How does a small helical protein grip a surface where greasy and charged side chains lie side by side? The target, a methyltransferase FkbM domain-containing protein from Chroococcaceae, offers a largely helical site in which tryptophan, methionine and tyrosine mingle with glutamate and arginine.

Target sequence: MQFPSRVTGGWWWTWRWRWEMIMQWHEYETVQWCQQLVKPGMVVLDIGAHIGYFTWLFSDLVGPSGKVIAFEPCPENYPLLLHNIKARGCHVAEPVCVALSDEIGEVELFISKGNTTHSLNKEFTQNQEGSVRVRSTTVDAYMANVNHLPVGFVKIDVEGVEPQVLTGMMDTIYRNPELVMVVELNPKALEAGGYRAEELIAQLEALGFVPKAIKEDGELVPPFEDSSRKVQNLLCLRASSQVKISLY

Starting binder, 63 residues: MTEKEKVLKTYLNKNEAVFKAFLRNLGETESPLDKAGLIQFYQDQMAEKFEEFVEKYNEAKNN

Co-folded model of the target and the binder:
Amino acid sequence: MQFPSRVTGGWWWTWRWRWEMIMQWHEYETVQWCQQLVKPGMVVLDIGAHIGYFTWLFSDLVGPSGKVIAFEPCPENYPLLLHNIKARGCHVAEPVCVALSDEIGEVELFISKGNTTHSLNKEFTQNQEGSVRVRSTTVDAYMANVNHLPVGFVKIDVEGVEPQVLTGMMDTIYRNPELVMVVELNPKALEAGGYRAEELIAQLEALGFVPKAIKEDGELVPPFEDSSRKVQNLLCLRASSQVKISLY
Amino acid sequence: MTEKEKVLKTYLNKNEAVFKAFLRNLGETESPLDKAGLIQFYQDQMAEKFEEFVEKYNEAKNN
Repeated sequence: MQFPSRVTGGWWWTWRWRWEMIMQWHEYETVQWCQQLVKPGMVVLDIGAHIGYFTWLFSDLVGPSGKVIAFEPCPENYPLLLHNIKARGCHVAEPVCVALSDEIGEVELFISKGNTTHSLNKEFTQNQEGSVRVRSTTVDAYMANVNHLPVGFVKIDVEGVEPQVLTGMMDTIYRNPELVMVVELNPKALEAGGYRAEELIAQLEALGFVPKAIKEDGELVPPFEDSSRKVQNLLCLRASSQVKISLY
Repeated sequence: MTEKEKVLKTYLNKNEAVFKAFLRNLGETESPLDKAGLIQFYQDQMAEKFEEFVEKYNEAKNN
């Protein structure tokens, strides 16, 4: 949504609508599945909330009786997440400035910049690389501090740290047998973190999920079947779950 | 649906979603300079997506 430019109107709105239109295209099919699966009253974890596109969506879907906990560690993104939550009146959203990982401490966050046409990070970052150290915790540690609030839905998009996030949420997964997840599969980002894409899939399966890639037309297919997309969202349902809703 | 029909339907659905977001943001924008920027960005993005669609449609099977 917004950047450290002048916030008095024009620059804020200009960056926000660019980002919103990019997301409407690239996340269309994921949004359709979220609309089918996120119910009023749910608690949703938005892990890697960035500047709040899905935080806003989830706040609308869970309604006034639900809750959205939005985790974003990046010092450049977090103030924008805060502004967007306030600007959209997302009263059920709670922003948390921390990285989720497999341990409490600090982690190094790599900031990547790209062109303006292919991803949200590229739209809002310059083409240069850097890093910053940020606080980290685990989902399990956070949830223990909120008395194990029941969780219905989790979205994980942390640019290659998904395996560590999953390791840190085993208790939360155990405590919430109906939990549904959407997990980003980005082989390049995973390899940069020392993980193979196949290891993420195996980890999800070991946790009791059947991960399916969401194709551009909304169809659910086995992971790796669609080679036309470098980055995919995995819809992760428990093996006993039966999702029968068609997007078309 | 044939593969071609799926490609077309997907494009049309996404196009509609982006167009609705464009119209909403255009209506919320008061500055003429900001409006011009919004229009230009929408046109450039959708021109790129249209070219991608044509390629996918021509490659898709009519099965």

Each reported effect rests on a computed assessment of a predicted structure, not on measurement. Mutations always belong to the binder, and target residues are marked as such. The starting binder is the first running best.

Problem. Following Lys9Arg, Val18Tyr and Gln45Phe, how does predicted binding compare with the running best?

Solution. It is far worse. Val18, in the first helix, normally nestles against target Met21, Gln24 and Trp25, where tyrosine may be too bulky. The mutant cannot be placed reliably, so its contacts offer no explanation.

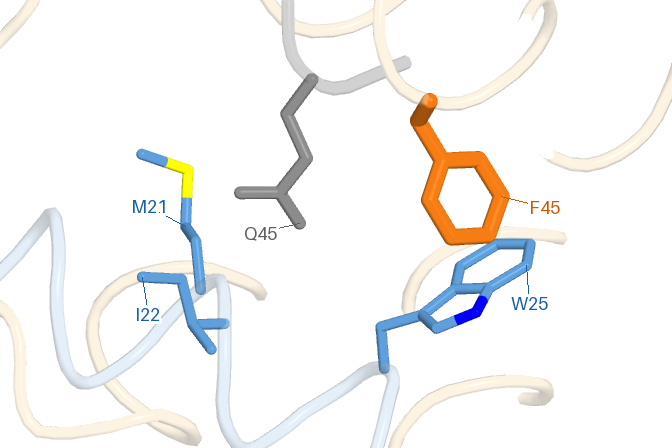
Gln45Phe is overlaid on the earlier pose near target Met21, Ile22 and Trp25, with the old side chain gray, the new orange and the target blue. Each close-up shows one of several predicted models, with close polar atoms joined by dashes; the text counts only contacts that most of the models share.

Problem. If Thr10Glu, Val18Arg and Leu38Val were made, would predicted binding suffer?

Solution. Yes, severely, and no trustworthy pose emerges. Glu10 would bring negative charge toward target Glu216, Arg18 would put charge on a greasy patch, and Val38 shortens a side chain touching target Trp17 and Met21. Any could contribute.

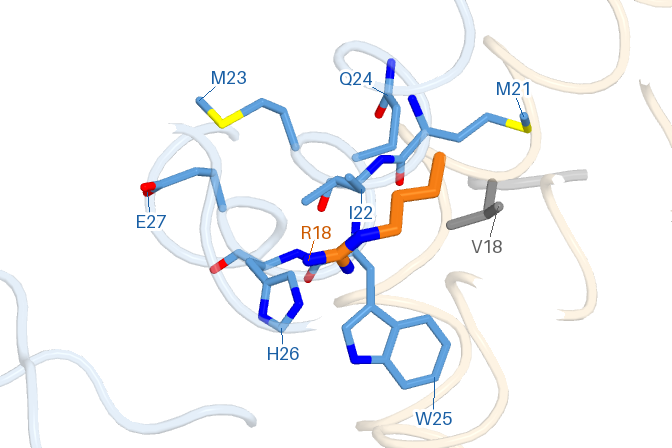
Val18Arg is overlaid on the earlier pose beside target Met21, Gln24 and Trp25.

Problem. Would Lys14Trp, Val18Ser and Leu38Tyr give a stronger or weaker predicted binder?

Solution. Much weaker, with an uncertain pose. Lys14 normally forms salt bridges with target Glu29 and Glu216 and hydrogen-bonds to the backbone of target Trp25. Tryptophan cannot form those bridges, though the nonpolar contacts at 18 and 38 are also at stake.

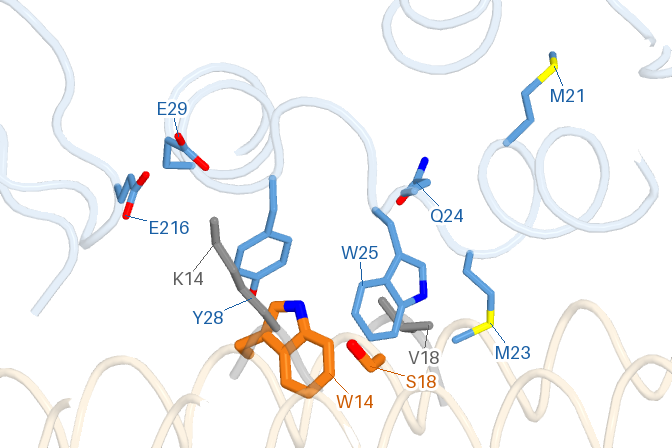
Lys14Trp and Val18Ser appear with target Met21, Trp25, Tyr28, Glu29 and Glu216.

Problem. Following Lys9Arg, Asn15Ser and Asn25Leu, how does predicted binding compare?

Solution. It is far better, and this mutant becomes the running best. Position 9 still touches target Tyr248, and position 15 still grazes target Trp25. Leu25 gives up a hydrogen bond to target Glu20 but offers target Trp17 a nonpolar partner, plausibly a better match for its ring. Binder Glu28 also gains contact with target Trp13. No single mutation can claim the gain.

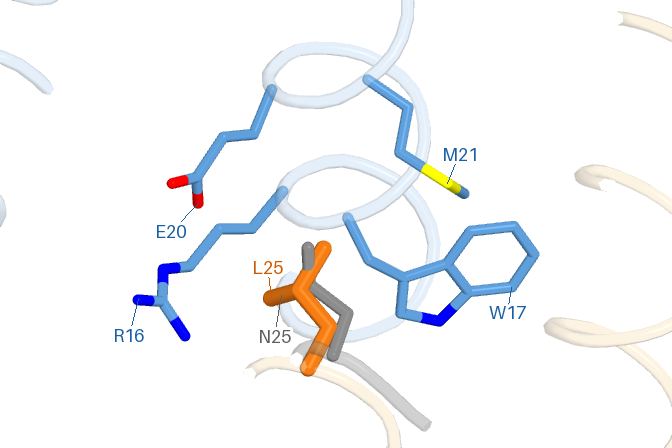
Asn25Leu appears with target Arg16, Trp17, Glu20 and Met21.

Problem. If Lys6Ile, Tyr11Trp and Tyr42Phe were made, would predicted binding suffer?

Solution. Yes. Ile6 trades a salt bridge with target Glu219 for simple contact with target Asp217, an unpromising neighbor for a hydrocarbon. The new rings at 11 and 42 keep their partners, target Trp25 and Met21 respectively, but binder Met46 loses target Trp25.

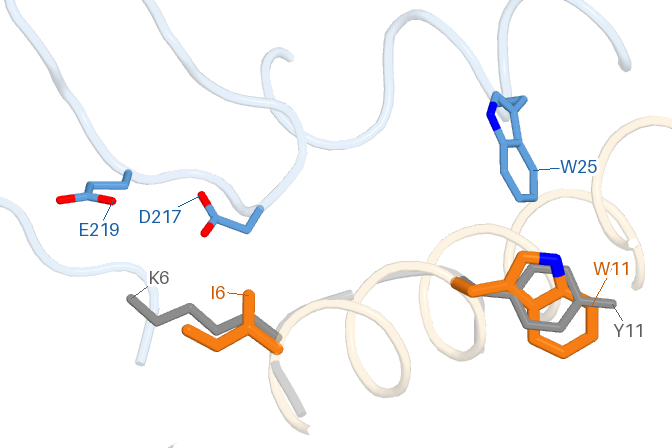
Lys6Ile and Tyr11Trp appear with target Trp25, Asp217 and Glu219.

Problem. Would Arg9Trp, Ala17Ser and Glu28Met give a stronger or weaker predicted binder?

Solution. Weaker. Trp9 lets go of target Tyr248, and Met28 keeps target Trp13 but forfeits a salt bridge with target Arg16. Ser17 adds a hydrogen bond to target Gln24, apparently too little to compensate.

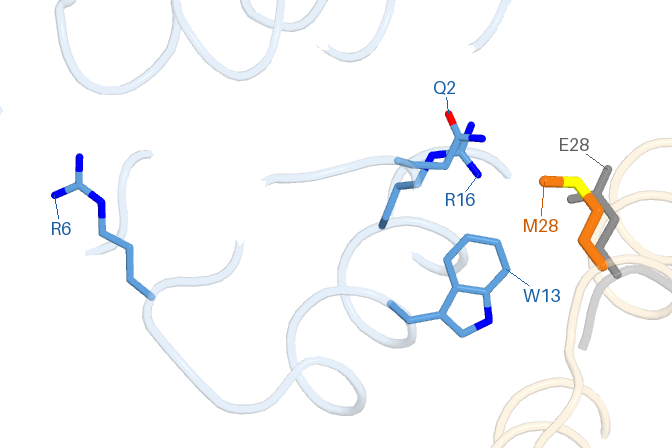
Glu28Met appears with target Trp13 and Arg16.

Problem. Following Arg24Ile, Met46Leu and Lys56Arg, how does predicted binding compare?

Solution. It is far worse. Arg24 pairs with target Glu20, despite the nearby positive charges of target Arg16 and Arg88, whereas isoleucine finds no lasting partner. Leu46 no longer reaches target Trp25. Arg56 preserves the salt bridge with target Glu216, so the other two mutations are likelier causes.

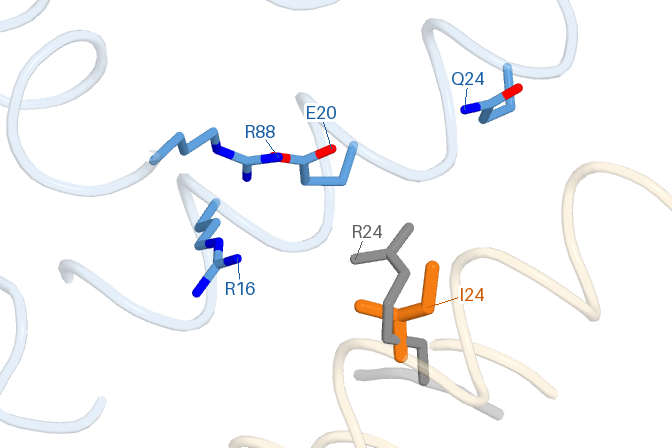
Arg24Ile appears with target Arg16, Glu20, Gln24 and Arg88.

Problem. If Ser15Asp, Ala17Leu and Phe22Asp were made, would predicted binding suffer?

Solution. Yes, greatly, and the binder's placement becomes unreliable. Phe22 normally rests against target Met21, where a carboxylate would probably be costly to bury. Leu17 might also crowd target Tyr28.

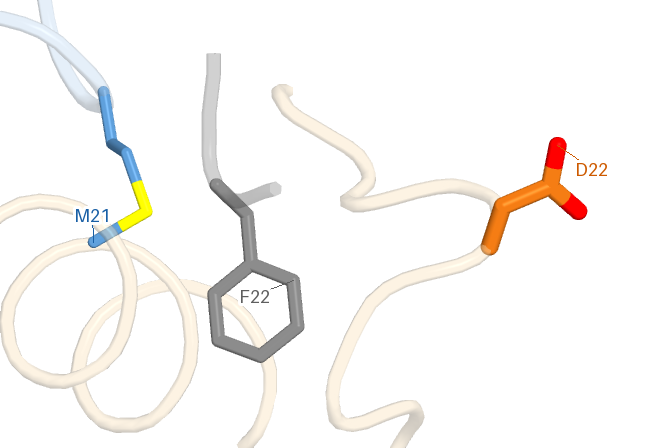
Phe22Asp is overlaid on the earlier pose beside target Met21.

Problem. Would Ala17Asn, Val18Asn and Leu38Lys give a stronger or weaker predicted binder?

Solution. Much weaker. The pose shifts, and although Asn17 stays against target Tyr28, Asn18 retains only target Trp25 and Lys38 only target Trp17. Both lose target Met21, suggesting that this methionine prefers nonpolar company.

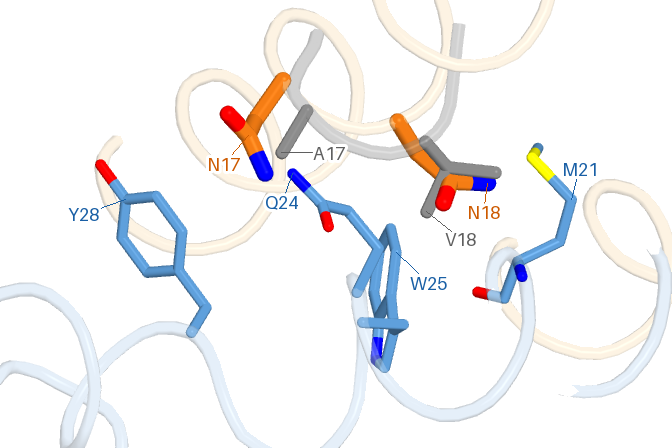
Val18Asn and Ala17Asn appear with target Met21, Gln24, Trp25 and Tyr28.

Problem. Following Arg24Pro, Glu28Asp and Gln45Met, how does predicted binding compare?

Solution. It is worse. Pro24 loses the salt bridge with target Glu20 and may strain the first helix, while the shorter Asp28 loses the bridge with target Arg16. In the second helix, Met45 exchanges a hydrogen bond to the backbone of target Met21 for nonpolar contact with that residue and target Ile22.

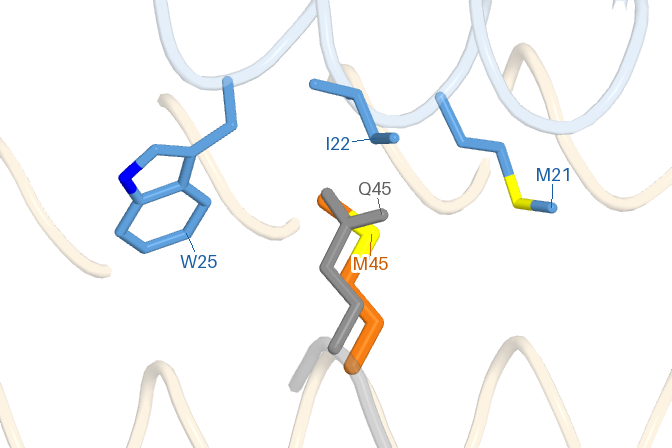
Gln45Met appears with target Met21, Ile22 and Trp25.

Problem. If Leu25Asn, Thr29Ser and Gln43Leu were made, would predicted binding suffer?

Solution. Yes. Asn25 regains its hydrogen bond to target Glu20 but again sets an amide against target Trp17. In the loop, Ser29 loses threonine's hydrogen bond and contact with target Trp13, and binder Glu28 leaves that ring too. Position 43 has no lasting target partner either way.

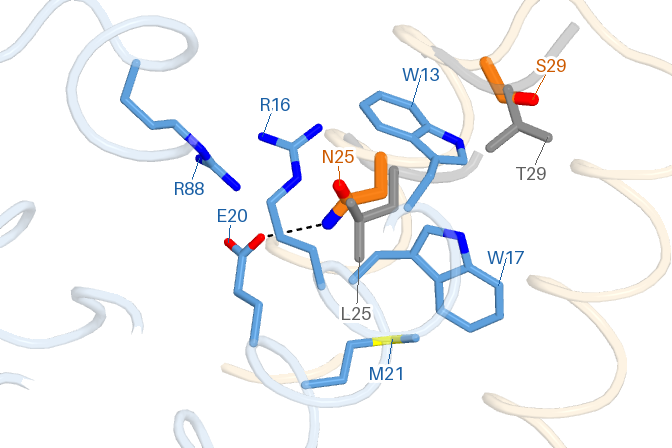
Leu25Asn and Thr29Ser appear with target Trp13, Trp17 and Glu20.

Problem. Would Arg9Lys, Asn13Thr and Lys49Val give a stronger or weaker predicted binder?

Solution. Much weaker. The original side chains lean on target Tyr248, Tyr28 and Trp25, respectively. Threonine and valine branch near the backbone and suit helices less well, but without a dependable pose the cause remains open.

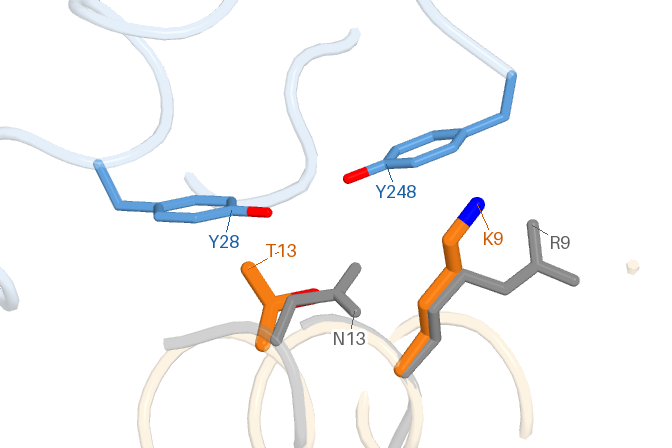
Asn13Thr and Arg9Lys are overlaid on the earlier pose near target Tyr28 and Tyr248.

Problem. Following Ser15Ala, Leu25Val and Gln45Phe, how does predicted binding compare?

Solution. It is comparable, and the running best stands. Ala15 remains peripheral, and Val25 keeps a nonpolar contact with target Trp17. Phe45 swaps the hydrogen bond to the target backbone for contact with target Ile22 and Trp25, while binder Met46 loses the latter. Gains and losses may cancel.

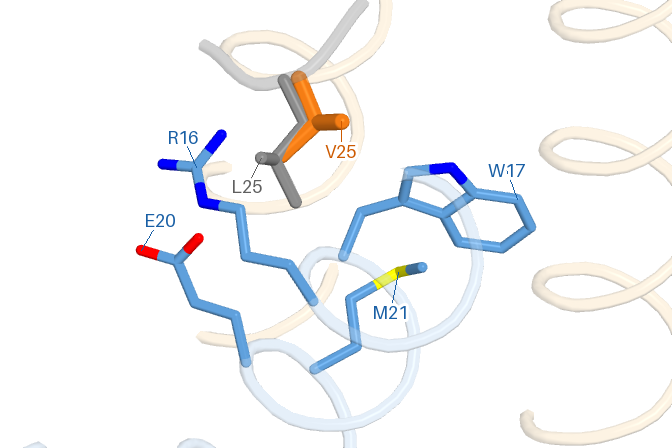
Leu25Val appears with target Arg16, Trp17, Glu20 and Met21.

Problem. If Ala21Gly, Tyr42Phe and Lys56Glu were made, would predicted binding suffer?

Solution. Yes. Glu56 turns a salt bridge with target Glu216 into a meeting of like charges. Gly21 loses contact with target Gln24 and may loosen the helix. Phe42 still touches target Met21, but binder Lys14 loses its hydrogen bond to the target backbone.

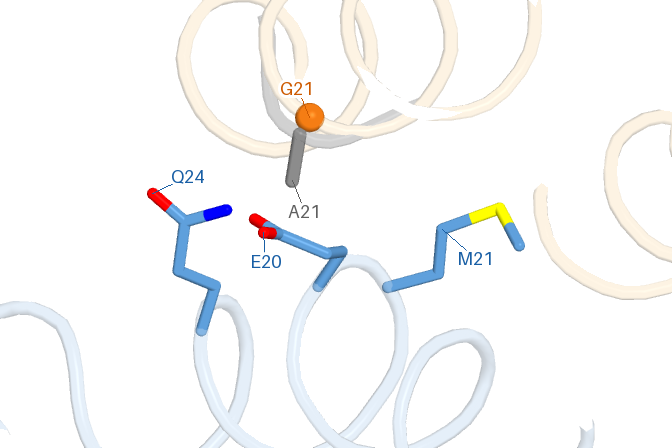
Ala21Gly appears with target Glu20, Met21 and Gln24.

Problem. Would Ser15Tyr, Glu28Arg and Leu38Ile give a stronger or weaker predicted binder?

Solution. Much weaker. Arg28 abandons target Trp13 and Arg16, pairing with target Glu20 but approaching the positive target Arg88. Tyr15 only skims target Trp25. Ile38 keeps target Trp17 yet loses target Met21, hinting that shape matters here as well as greasiness.

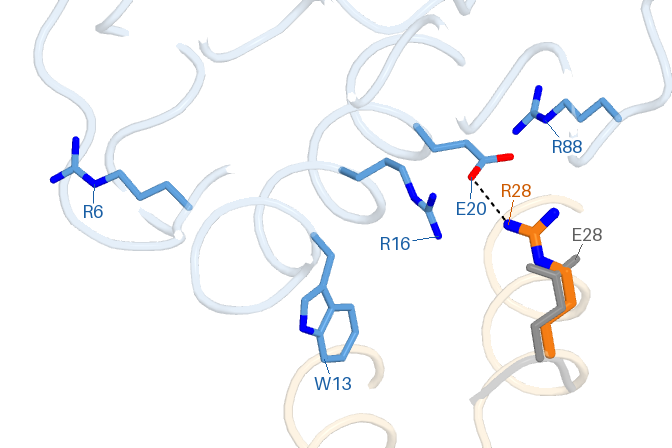
Glu28Arg appears with target Trp13, Arg16, Glu20 and Arg88.

Problem. Following Asn13Glu, Ser15Leu and Leu25Asn, how does predicted binding compare?

Solution. It is far worse. Glu13 still meets target Tyr28, Leu15 stays marginal, and Asn25 again bonds to target Glu20. Elsewhere, binder Lys6, Gln45 and Met46 lose interactions. A second decline involving Asn25 supports a nonpolar preference there, though the contacts do not clearly explain its size.

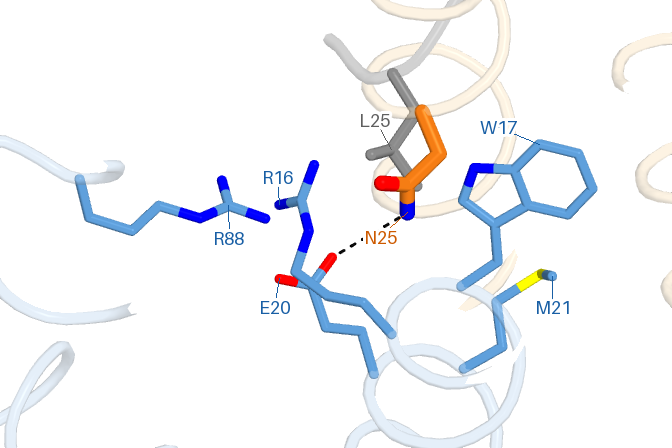
Leu25Asn appears with target Arg16, Trp17, Glu20 and Met21.

Problem. If Glu28Asp, Gly37Asp and Gln45Phe were made, would predicted binding suffer?

Solution. No, it would improve, making this mutant the running best. Asp28 releases target Trp13 and Arg16, and Asp37, like the glycine before it, hardly reaches the target. Phe45 gives up glutamine's hydrogen bond but now spans target Val7, Thr8, Ile22 and Trp25. That broad contact may help, but the same mutation appears in a comparable mutant and a far worse one, so its value may depend on its companions.

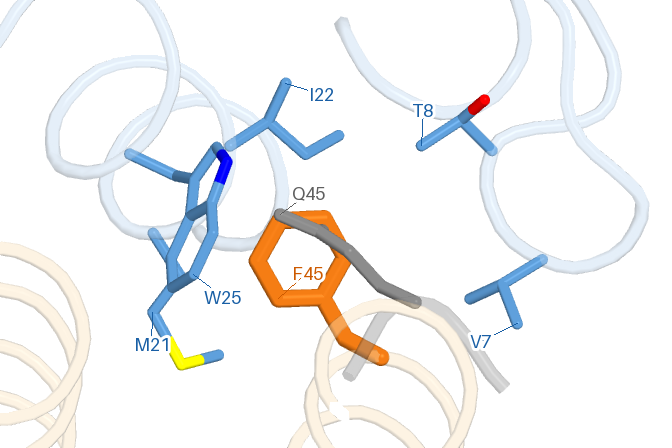
Gln45Phe appears with target Val7, Thr8, Met21, Ile22 and Trp25.

This last mutant is the overall best, with a confidently modelled interface and far better predicted binding than the start. It carries Lys9Arg, Asn15Ser, Asn25Leu, Glu28Asp, Gly37Asp and Gln45Phe.

Final sequence: MTEKEKVLRTYLNKSEAVFKAFLRLLGDTESPLDKADLIQFYQDFMAEKFEEFVEKYNEAKNN

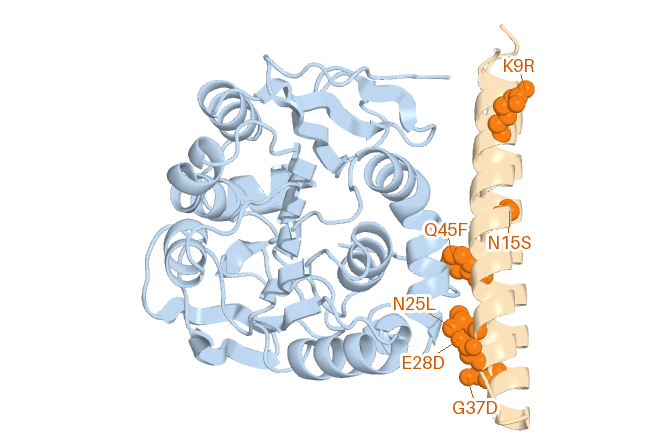
The final complex shows the target in pale blue, the binder in pale orange and the changed side chains as orange spheres.

What does this target want? Since mutations always come in groups, each preference is an inference. The predictions favor nonpolar cover for target Trp17, Met21, Ile22 and Trp25: a compact valine at binder position 18, leucine or perhaps valine at 25, leucine at 38, and aromatic rings at 11, 22, 41, 42 and, in the final setting, 45. Small alanines at 17 and 21 fit against target Tyr28 and Gln24.

Around this core, the predictions favor complementary charges: binder Lys14 with target Glu29 and Glu216, binder Arg24 with target Glu20, and a positive residue at 56 with target Glu216. They disfavor polar or charged replacements in the core, resizing Val18, reshaping Leu38, acids facing target Glu216, and proline or glycine in the first helix.